# Redesigning an antibody Fv against an ABM domain-containing protein

The target, an ABM domain-containing protein from Chloroflexota: MYASIRKYYIIPGTLEELLRRVQEGFVPLISQIPGFRAYYVLEVRNDEVLSISIFDTQAGAEESVRRSADWVAKYLDSFLQGLPEIIVGQVRVQSSRMSFQ

The starting Fv, numbered sequentially along its heavy (H:) and light (L:) chains: VH: EVQLQQSGPELEKPGASVKISCMASGYTFTDYTMNWVKQSNGKSLEWIGNIDTENGETRYNQKFKDKATLTVDKSSSTAYMQLKSLTSEDSAVYYCARSKKRPGRLQPLDYWGQGTSVTVSS VL: DIVMTQSPATLSVTPGDRVSLSCRASQSVHKFLHWYQQKSHESPRLLIKYASYSVIPSRFSGSGSGSDFTLSINSVEPEDVGVYYCQNTNGPVGTFGSGTKLEIK

The predicted pose of the binder on its target:
């Protein structure tokens, strides 16, 4: 199981529109990649947003990085101060509770 | 408090070289990018380039890539710009200015040095 | 390179006036536009970043997006005399405008 963490610095005041575009445009795209498990977007600080993507396979995670880069460049570039900082890693320890819907 | 203290005025002959220093204090030097700006005739501003203060990687405005060389000494929190093959067109005030580190895009210049006057005369 | 055009070149005003300084880009820079103030014998100082985010509390506000931008001063004071520069950071070289000189009548 693999995780991709992407940290973005965004233009102040653009958060709500950024989140709307991600929900409506990106979530359907990433959810169709084989091995998709979960996707989270965190508001970290005033101008910092962090996304976490979880996949079953390294191939799925690598495909998600390519698709994220293309989609972000096309639809979010004017919302971002710069390119995202990206960390990809293999999950070696995990624990989760049955969900809270 | 953030300060960028530049070296003093330079008077040089055509063909000479000059090296301008910019000593940073009041913040973590390696957390920010150092930029250099030329001001001609007290008015026109031109971005020369910048340098990553951690690893020394540089980015130049193409107009200045054969004129200016940017370096850093992170142990002394000091950035340097060398200008070579001076001509009268290089007579200007030169500023160092810092910006936040953001990959792939230039950032606004949030603190500036006091400027260093360079005069080239025969 | 993106050309930044500022107008007017000089603006003469009376203290208390509300004034607007224009900056136009030759192509869209989205919100990657910043404003600086340079007083006589001083270095530039960042006032506004990303078109409208005020760095300094105050009488200065920025507006615009794309290619047309405005710096507004809601009540000019004598200490505001100086030159105002816009800069885009959407392009590779961070091009500045030629400046607008603000002076008191």
């Amino acid at each position: 199981m693999y995780a991709s963490i992407r940290k973005y610095y965004i233009i102040p005041g653009t958060l709500e529109e950024l989140l709307r575009r991600v929900q409506e445009g990106f979530v359907p795209l990433i959810s169709q990649i084989p091995g998709f498990r979960a996707y989270y977007v965190l508001e970290v600080r005033n101008d910092e947003v962090l996304s976490i993507s979880i996949f079953d396979t390294q191939a799925g995670a690598e495909e998600s990085v390519r698709r994220s880069a293309d989609w972000v460049a096309k639809y979010l570039d004017s919302f971002l101060q710069g390119l995202p900082e990206i960390i990809v890693g293999q999950v070696r320890v995990q624990s989760s509770r049955m969900s809270f819907q | 408090e953030v300060q960028l203290q530049q070296s003093g005025p330079e008077l040089e002959k055509p063909g000479a070289s000059v090296k301008i220093s910019c000593m940073a204090s009041g913040y973590t030097f390696t957390d920010y990018t150092m930029n250099w700006v030329k001001q001609s005739n007290g008015k026109s501003l031109e971005w020369i380039g910048n340098i990553d203060t951690e690893n020394g990687e540089t980015r130049y405005n193409q107009k200045f890539k054969d004129k200016a060389t940017l370096t850093v000494d992170k142990s002394s929190s000091t950035a340097y710009m060398q200008l070579k093959s001076l001509t009268s067109e290089d007579s200007a005030v030169y500023y160092c200015a810092r910006s936040k580190k953001r990959p792939g895009r230039l950032q606004p210049l949030d603190y500036w040095g006091q400027g260093t006057s360079v005069t080239v005369s025969s | 390179d993106i050309v930044m055009t500022q107008s007017p070149a000089t603006l003469s005003v009376t203290p208390g006036d509300r004034v607007s300084l224009s900056c136009r880009a030759s192509q869209s820079v989205h919100k990657f536009l910043h404003w600086y103030q340079q007083k006589s014998h001083e270095s530039p100082r960042l006032l506004i970043k990303y078109a409208s985010y005020s760095v300094i509390p105050s009488r200065f506000s920025g507006s615009g997006s794309g290619s047309d931008f405005t710096l507004s001063i809601n009540s000019v004071e004598p200490e505001d005399v100086g030159v105002y520069y816009c800069q885009n950071t959407n392009g590779p070289v961070g091009t500045f405008g030629s400046g607008t000189k603000l002076e008191i009548k």

All structures and binding changes here came from a prediction model's assessment of each variant, and none was measured.

## Candidate 1: H:P103S/H:G104F/L:F32Q/L:Y53F

This candidate ranked far worse than the starting design. Originally, H:Pro103 hydrogen-bonded backbone to backbone with the target's Leu83, which H:Gly104 just grazed. L:Phe32 lay against target Ile11, Ser78 and Leu80, and L:Tyr53 against Pro12. The variant could not be placed reliably. Replacing both proline and glycine may have reshaped CDR-H3, though any of the changes could have contributed.

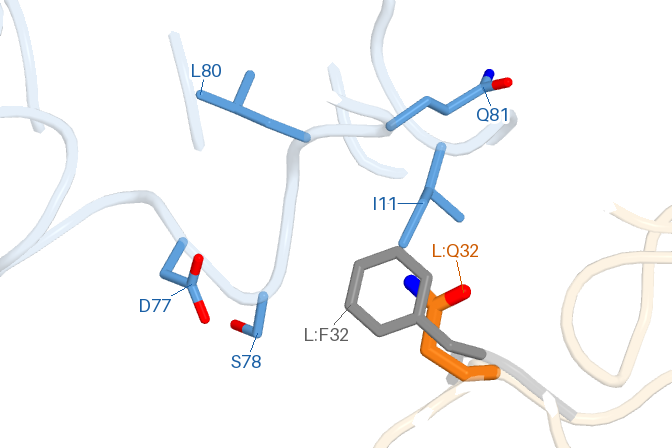
L:F32Q near target Ile11, Asp77, Ser78 and Leu80, with the old side chain gray, the new one orange and target residues blue. Here and below, any dashes link polar atoms that lie close in one sampled model; the text goes by what most predictions agree on, which may be fewer bonds.

## Candidate 2: H:P103M/L:K31L/L:Y50W

Predicted affinity was higher, making this the running best. H:Met103 kept the backbone bond to target Leu83 and added packing against Leu83 and Glu85. In CDR-L1, L:Lys31 had lacked a steady partner, whereas leucine reached target Ile11. In CDR-L2, L:Trp50 gave up tyrosine's hydrogen bond to Gln81 but covered Pro12 as well as Ile11 and Gln81. Together, the changes probably buried more nonpolar surface.

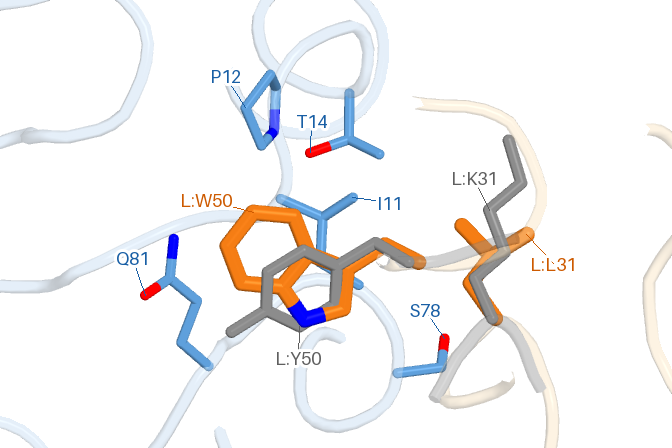
L:Y50W and L:K31L beside target Ile11, Pro12 and Gln81.

## Candidate 3: H:N55D/H:R105Y/L:F32K/L:Y53N

These changes were predicted to be helpful and were all carried forward. H:Arg105 had formed a salt bridge with target Asp77; tyrosine hydrogen-bonded to it instead and packed against Asp77 and Gly82. L:Lys32 traded phenylalanine's packing for a salt bridge to Asp77 and a hydrogen bond to its backbone. Having both chains engage this acidic residue may explain the gain. L:Asn53 still touched target Pro12, while H:55 had no steady contact before or after.

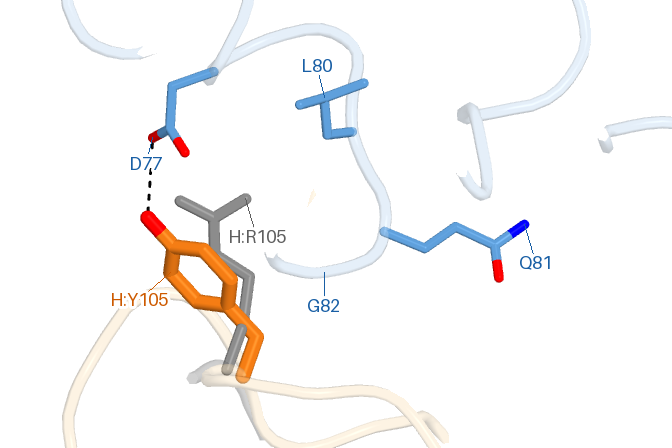
H:R105Y near target Asp77, Gln81 and Gly82.

## Candidate 4: H:M103P/H:Y105R/L:H30G/L:W50Y

The combination was predicted to bind worse than the running best. Glycine removed the contact between L:His30 and target Ser78, and L:Tyr50 fell short of Pro12. H:Pro103 preserved methionine's contacts and added target Tyr9, H:Arg105 regained its Asp77 salt bridge, and L:Lys32 picked up a hydrogen bond to Leu80's backbone. The lost light-chain packing may have outweighed these gains.

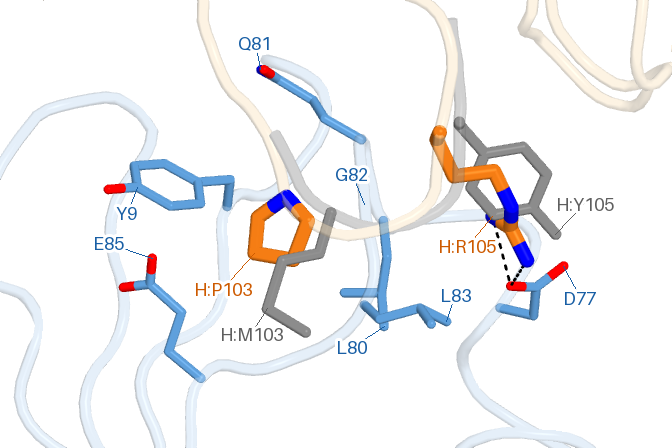
H:M103P and H:Y105R with target Tyr9, Asp77, Gly82, Leu83 and Glu85.

## Candidate 5: H:R102L/H:Y105D/L:L31G/L:W50M

Predicted affinity was much lower, and no dependable complex emerged. H:Arg102 had rested on target Tyr9 and Gln81 and hydrogen-bonded to the latter, something a leucine side chain cannot do. Aspartate at H:105 would have brought a negative charge toward target Asp77, while L:Gly31 and L:Met50 offered less surface to Ile11. Each was a plausible liability.

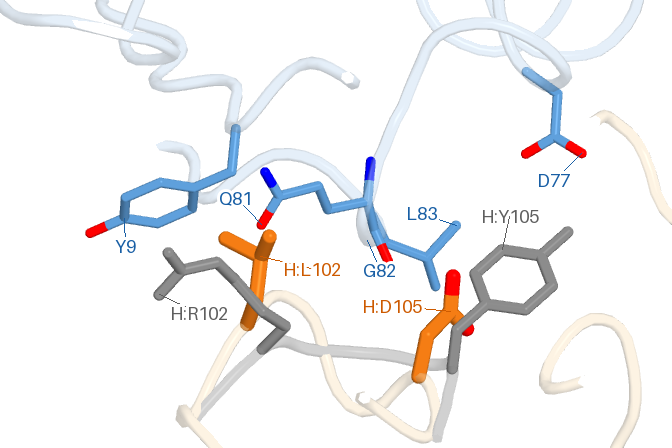
H:R102L and H:Y105D overlaid on the earlier design's pose, near target Tyr9, Asp77 and Gln81.

## Candidate 6: H:M103L/H:Y105R/L:W50Y/L:V93D

This set was predicted to be harmless, ranking about level with the running best, which stayed in place. H:Leu103 reproduced methionine's contacts with target Leu83 and Glu85. H:Arg105 exchanged tyrosine's contacts for the Asp77 salt bridge, L:Tyr50 again missed Pro12, and L:93 stayed clear of the target. Since candidate 4 shared H:Y105R and L:W50Y, its decline may have owed more to H:M103P or L:H30G.

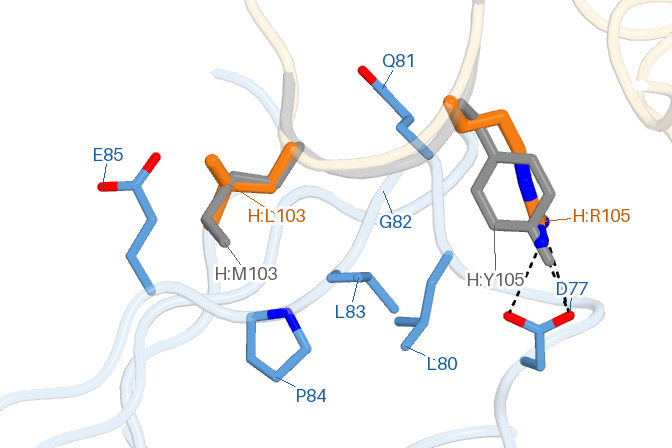
H:M103L and H:Y105R beside target Asp77, Leu83 and Glu85.

## Candidate 7: H:R102D/H:Q107R/L:L31W

The variant ranked far worse, with no trustworthy pose. Aspartate reversed the charge at H:102, where arginine had engaged target Tyr9 and Gln81 and, in the starting design, the acidic Asp47. Arginine at H:107 replaced a glutamine that hydrogen-bonded to Gln81's backbone. Tryptophan may also have been too bulky for the spot L:Leu31 occupied beside target Ile11.

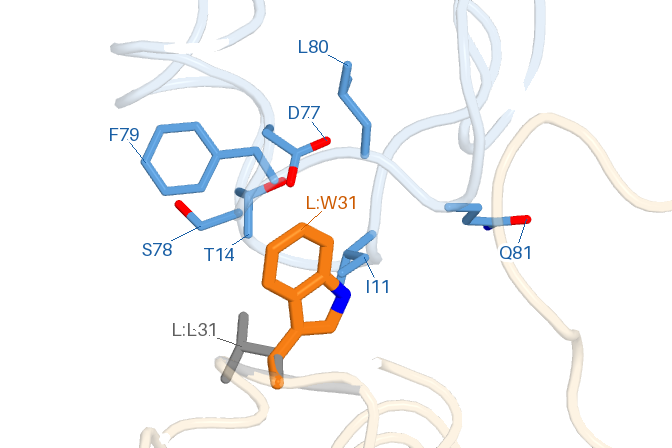
L:L31W superimposed on the earlier design's pose, near target Ile11, Thr14 and Ser78.

## Candidate 8: H:M103G/H:Q107T/L:L31I/L:W50Y

These changes were predicted to be very harmful, leaving the binding mode uncertain. Glycine removed the H:103 side chain that had packed on target Leu83 and Glu85, and may have loosened the loop. Threonine was perhaps too short to reach Gln81's backbone from H:107. Beside target Ile11, L:Ile31 branched closer to the main chain than leucine, and L:Tyr50 supplied a smaller ring.

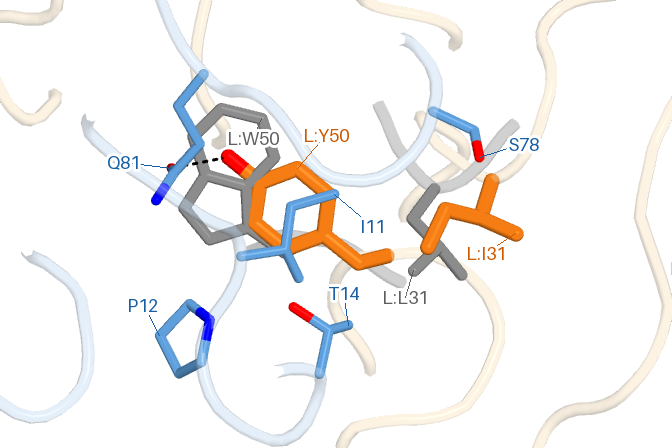
L:W50Y and L:L31I near target Ile11, Pro12 and Gln81.

## Candidate 9: H:G104M/L:H30Q

The pair was predicted to bind much worse, and the model found no convincing placement. L:His30 had touched target Ser78, but even glycine there had preserved the pose in candidate 4. Suspicion therefore fell on H:Gly104, also replaced in candidate 1. Despite barely brushing target Leu83, it may have allowed a loop shape or close approach that larger residues could not.

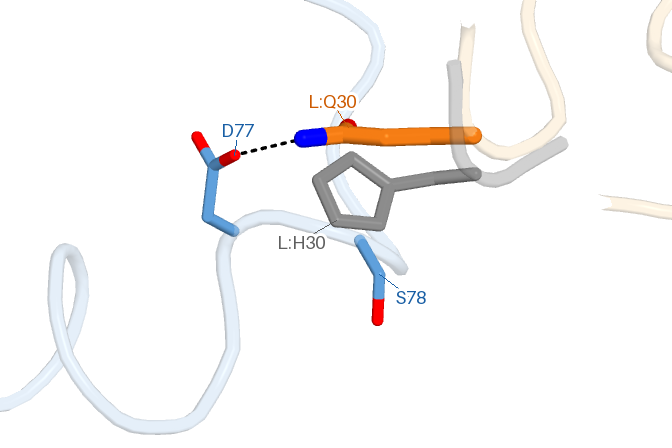
L:H30Q beside target Asp77 and Ser78.

## Candidate 10: H:Y105R/L:K32R/L:W50A

Predicted affinity was sharply lower, with no reliable pose to inspect. Alanine stripped away the L:50 ring that had covered target Ile11, Pro12 and Gln81, a likely cost. Arginines replacing H:Tyr105 and L:Lys32 might also have crowded each other at their shared partner, target Asp77.

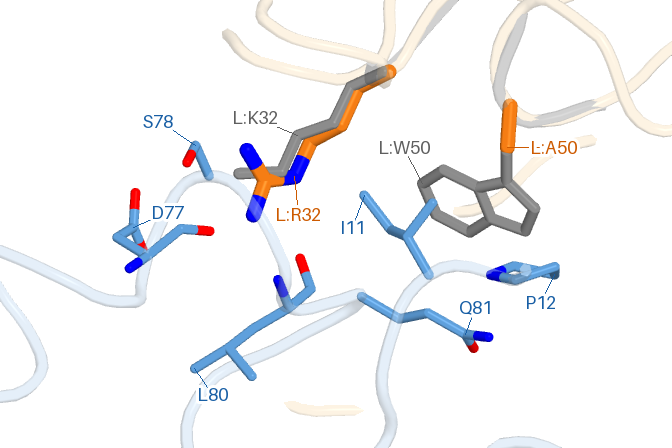
L:K32R and L:W50A laid over the earlier design's pose, near target Ile11, Pro12, Asp77 and Gln81.

## Candidate 11: L:H30D/L:N90K

This candidate ranked better and became the running best. L:Asp30 kept histidine's contact with target Ser78 but sat near the like-charged Asp77. In CDR-L3, L:Lys90 just reached Asp77, where asparagine had made no steady contact. L:Lys32 lost its salt bridge but gained a hydrogen bond to target Leu80's backbone. These contacts did not clearly explain the improvement, although the new lysine may have offset the added negative charge.

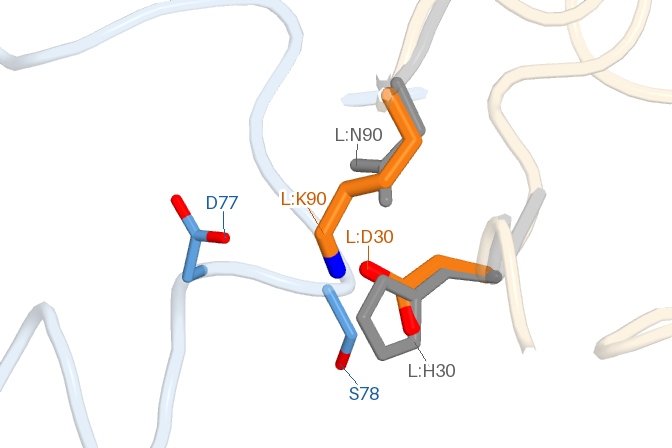
L:H30D and L:N90K near target Asp77 and Ser78.

## Candidate 12: H:Y105F/L:L31I/L:K32R/L:W50D

The changes were predicted to be strongly harmful, and the complex could not be modelled with confidence. H:Phe105 lacked tyrosine's hydroxyl for bonding to target Asp77. Arginine may have fitted poorly where L:Lys32 bonded to the backbone of Asp77 and Leu80. Meanwhile, L:Ile31 altered the shape facing target Ile11, and L:Asp50 put a charge against that nonpolar patch.

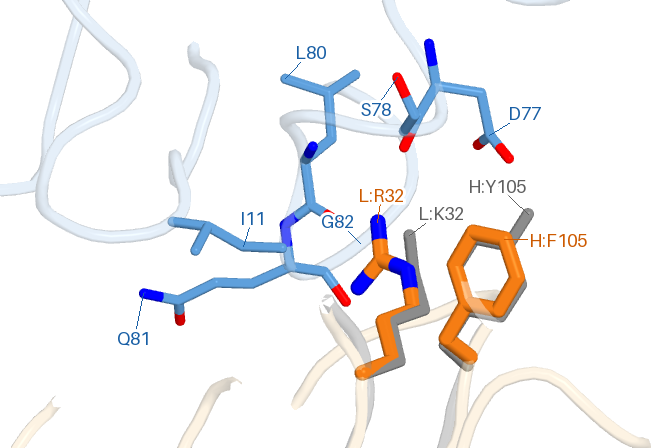
L:K32R and H:Y105F placed on the earlier design's pose, near target Asp77, Leu80 and Gly82.

## Candidate 13: H:Y105R/L:D30L/L:L31M

Predicted affinity was lower, although the contacts looked favorable. L:Leu30 removed the like-charge pairing and packed on target Asp77 and Ser78, and L:Met31 still touched Ile11. H:Arg105 replaced tyrosine's hydrogen bond with a salt bridge to Asp77, and L:Lys32 recovered its own. Possibly too much positive charge had gathered there, with L:Lys90 nearby and L:Asp30 gone.

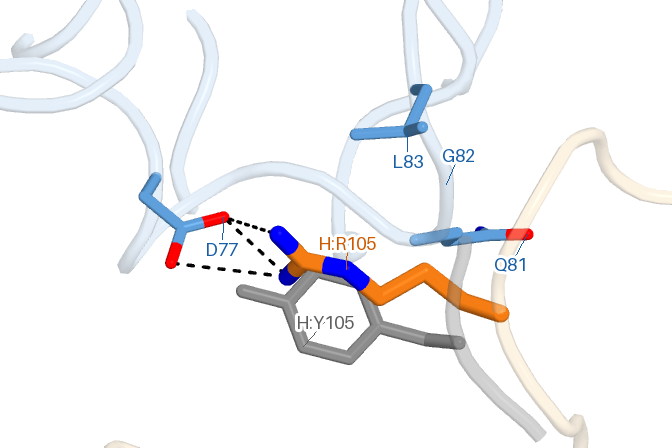
H:Y105R beside target Asp77 and Gly82.

## Candidate 14: L:L31V/L:W50Y/L:N53Y

This variant ranked far worse despite keeping most contacts. L:Val31 still met target Ile11, and L:Tyr53 touched Pro12 as asparagine had. L:Tyr50 held Ile11 and Gln81 but lost Pro12. That loss had been tolerated in candidate 6, so the contacts left the size of the drop unexplained.

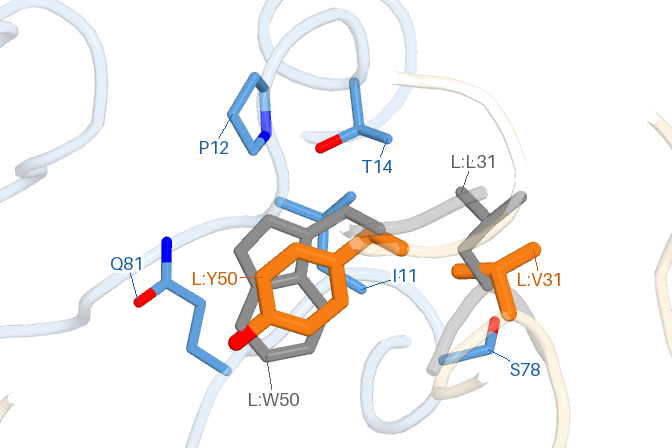
L:W50Y and L:L31V near target Ile11, Pro12 and Gln81.

## Candidate 15: H:R102G/H:Y105R/L:D30A/L:L31E

The combination was predicted to bind far worse and yielded no credible pose. Glycine erased the H:Arg102 side chain, which had packed on target Tyr9, hydrogen-bonded to Gln81 and formed a salt bridge with Asp47. Glutamate replaced nonpolar L:Leu31 beside target Ile11, while H:Arg105 and L:Ala30 made Asp77's surroundings more positive. Losing H:Arg102 was a likely cause, though it was never tested alone.

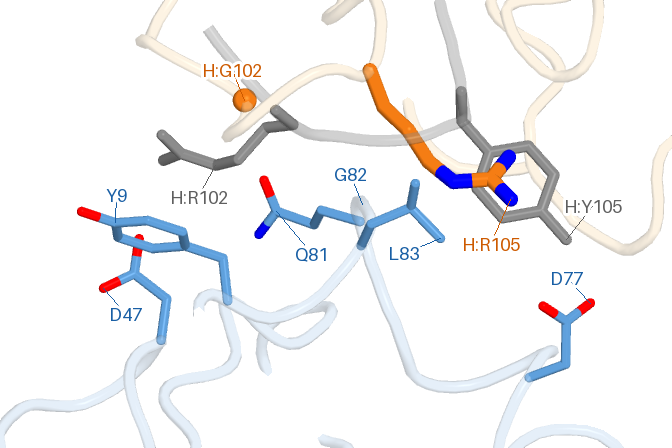
H:Y105R and H:R102G near target Tyr9, Asp47, Asp77 and Gln81.

## The final design and what the target wants

Candidate 11 was the best overall, ranking far better than the start with a confidently predicted interface. It carried H:N55D/H:P103M/H:R105Y and L:H30D/L:K31L/L:F32K/L:Y50W/L:Y53N/L:N90K.

The final sequence: VH: EVQLQQSGPELEKPGASVKISCMASGYTFTDYTMNWVKQSNGKSLEWIGNIDTEDGETRYNQKFKDKATLTVDKSSSTAYMQLKSLTSEDSAVYYCARSKKRMGYLQPLDYWGQGTSVTVSS VL: DIVMTQSPATLSVTPGDRVSLSCRASQSVDLKLHWYQQKSHESPRLLIKWASNSVIPSRFSGSGSGSDFTLSINSVEPEDVGVYYCQNTKGPVGTFGSGTKLEIK

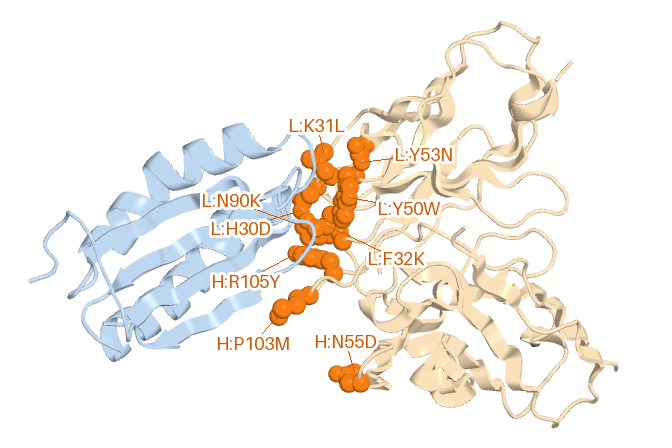
The whole final complex, with the target pale blue, the binder pale orange and side chains that differ from the start as orange spheres.

Every candidate combined changes, so preferences at single positions remained inferences. In CDR-H3, the predictions favored long, positive H:Arg102 against target Tyr9, Asp47 and Gln81, and H:Gln107 bonding to Gln81's backbone. Between them, they favored methionine or leucine at H:103 against Leu83 and Glu85, followed by glycine at H:104.

Around target Asp77, the predictions favored hydrogen-bond donors: tyrosine at H:105, where arginine was sometimes tolerated, and lysine at L:32. L:Asp30 and L:Lys90 were favored as a pair, and extra salt bridges did not guarantee a better rank. The target's Ile11 and Pro12 suited nonpolar cover from L:Leu31 and an aromatic ring at L:50, preferably tryptophan, with small, polar L:Asn53 alongside.

The predictions argued against replacing H:Arg102, H:Gly104 or H:Gln107, and against a nonaromatic L:50, arginine at L:32, or valine or isoleucine at L:31. Every candidate containing one of those changes ranked far worse.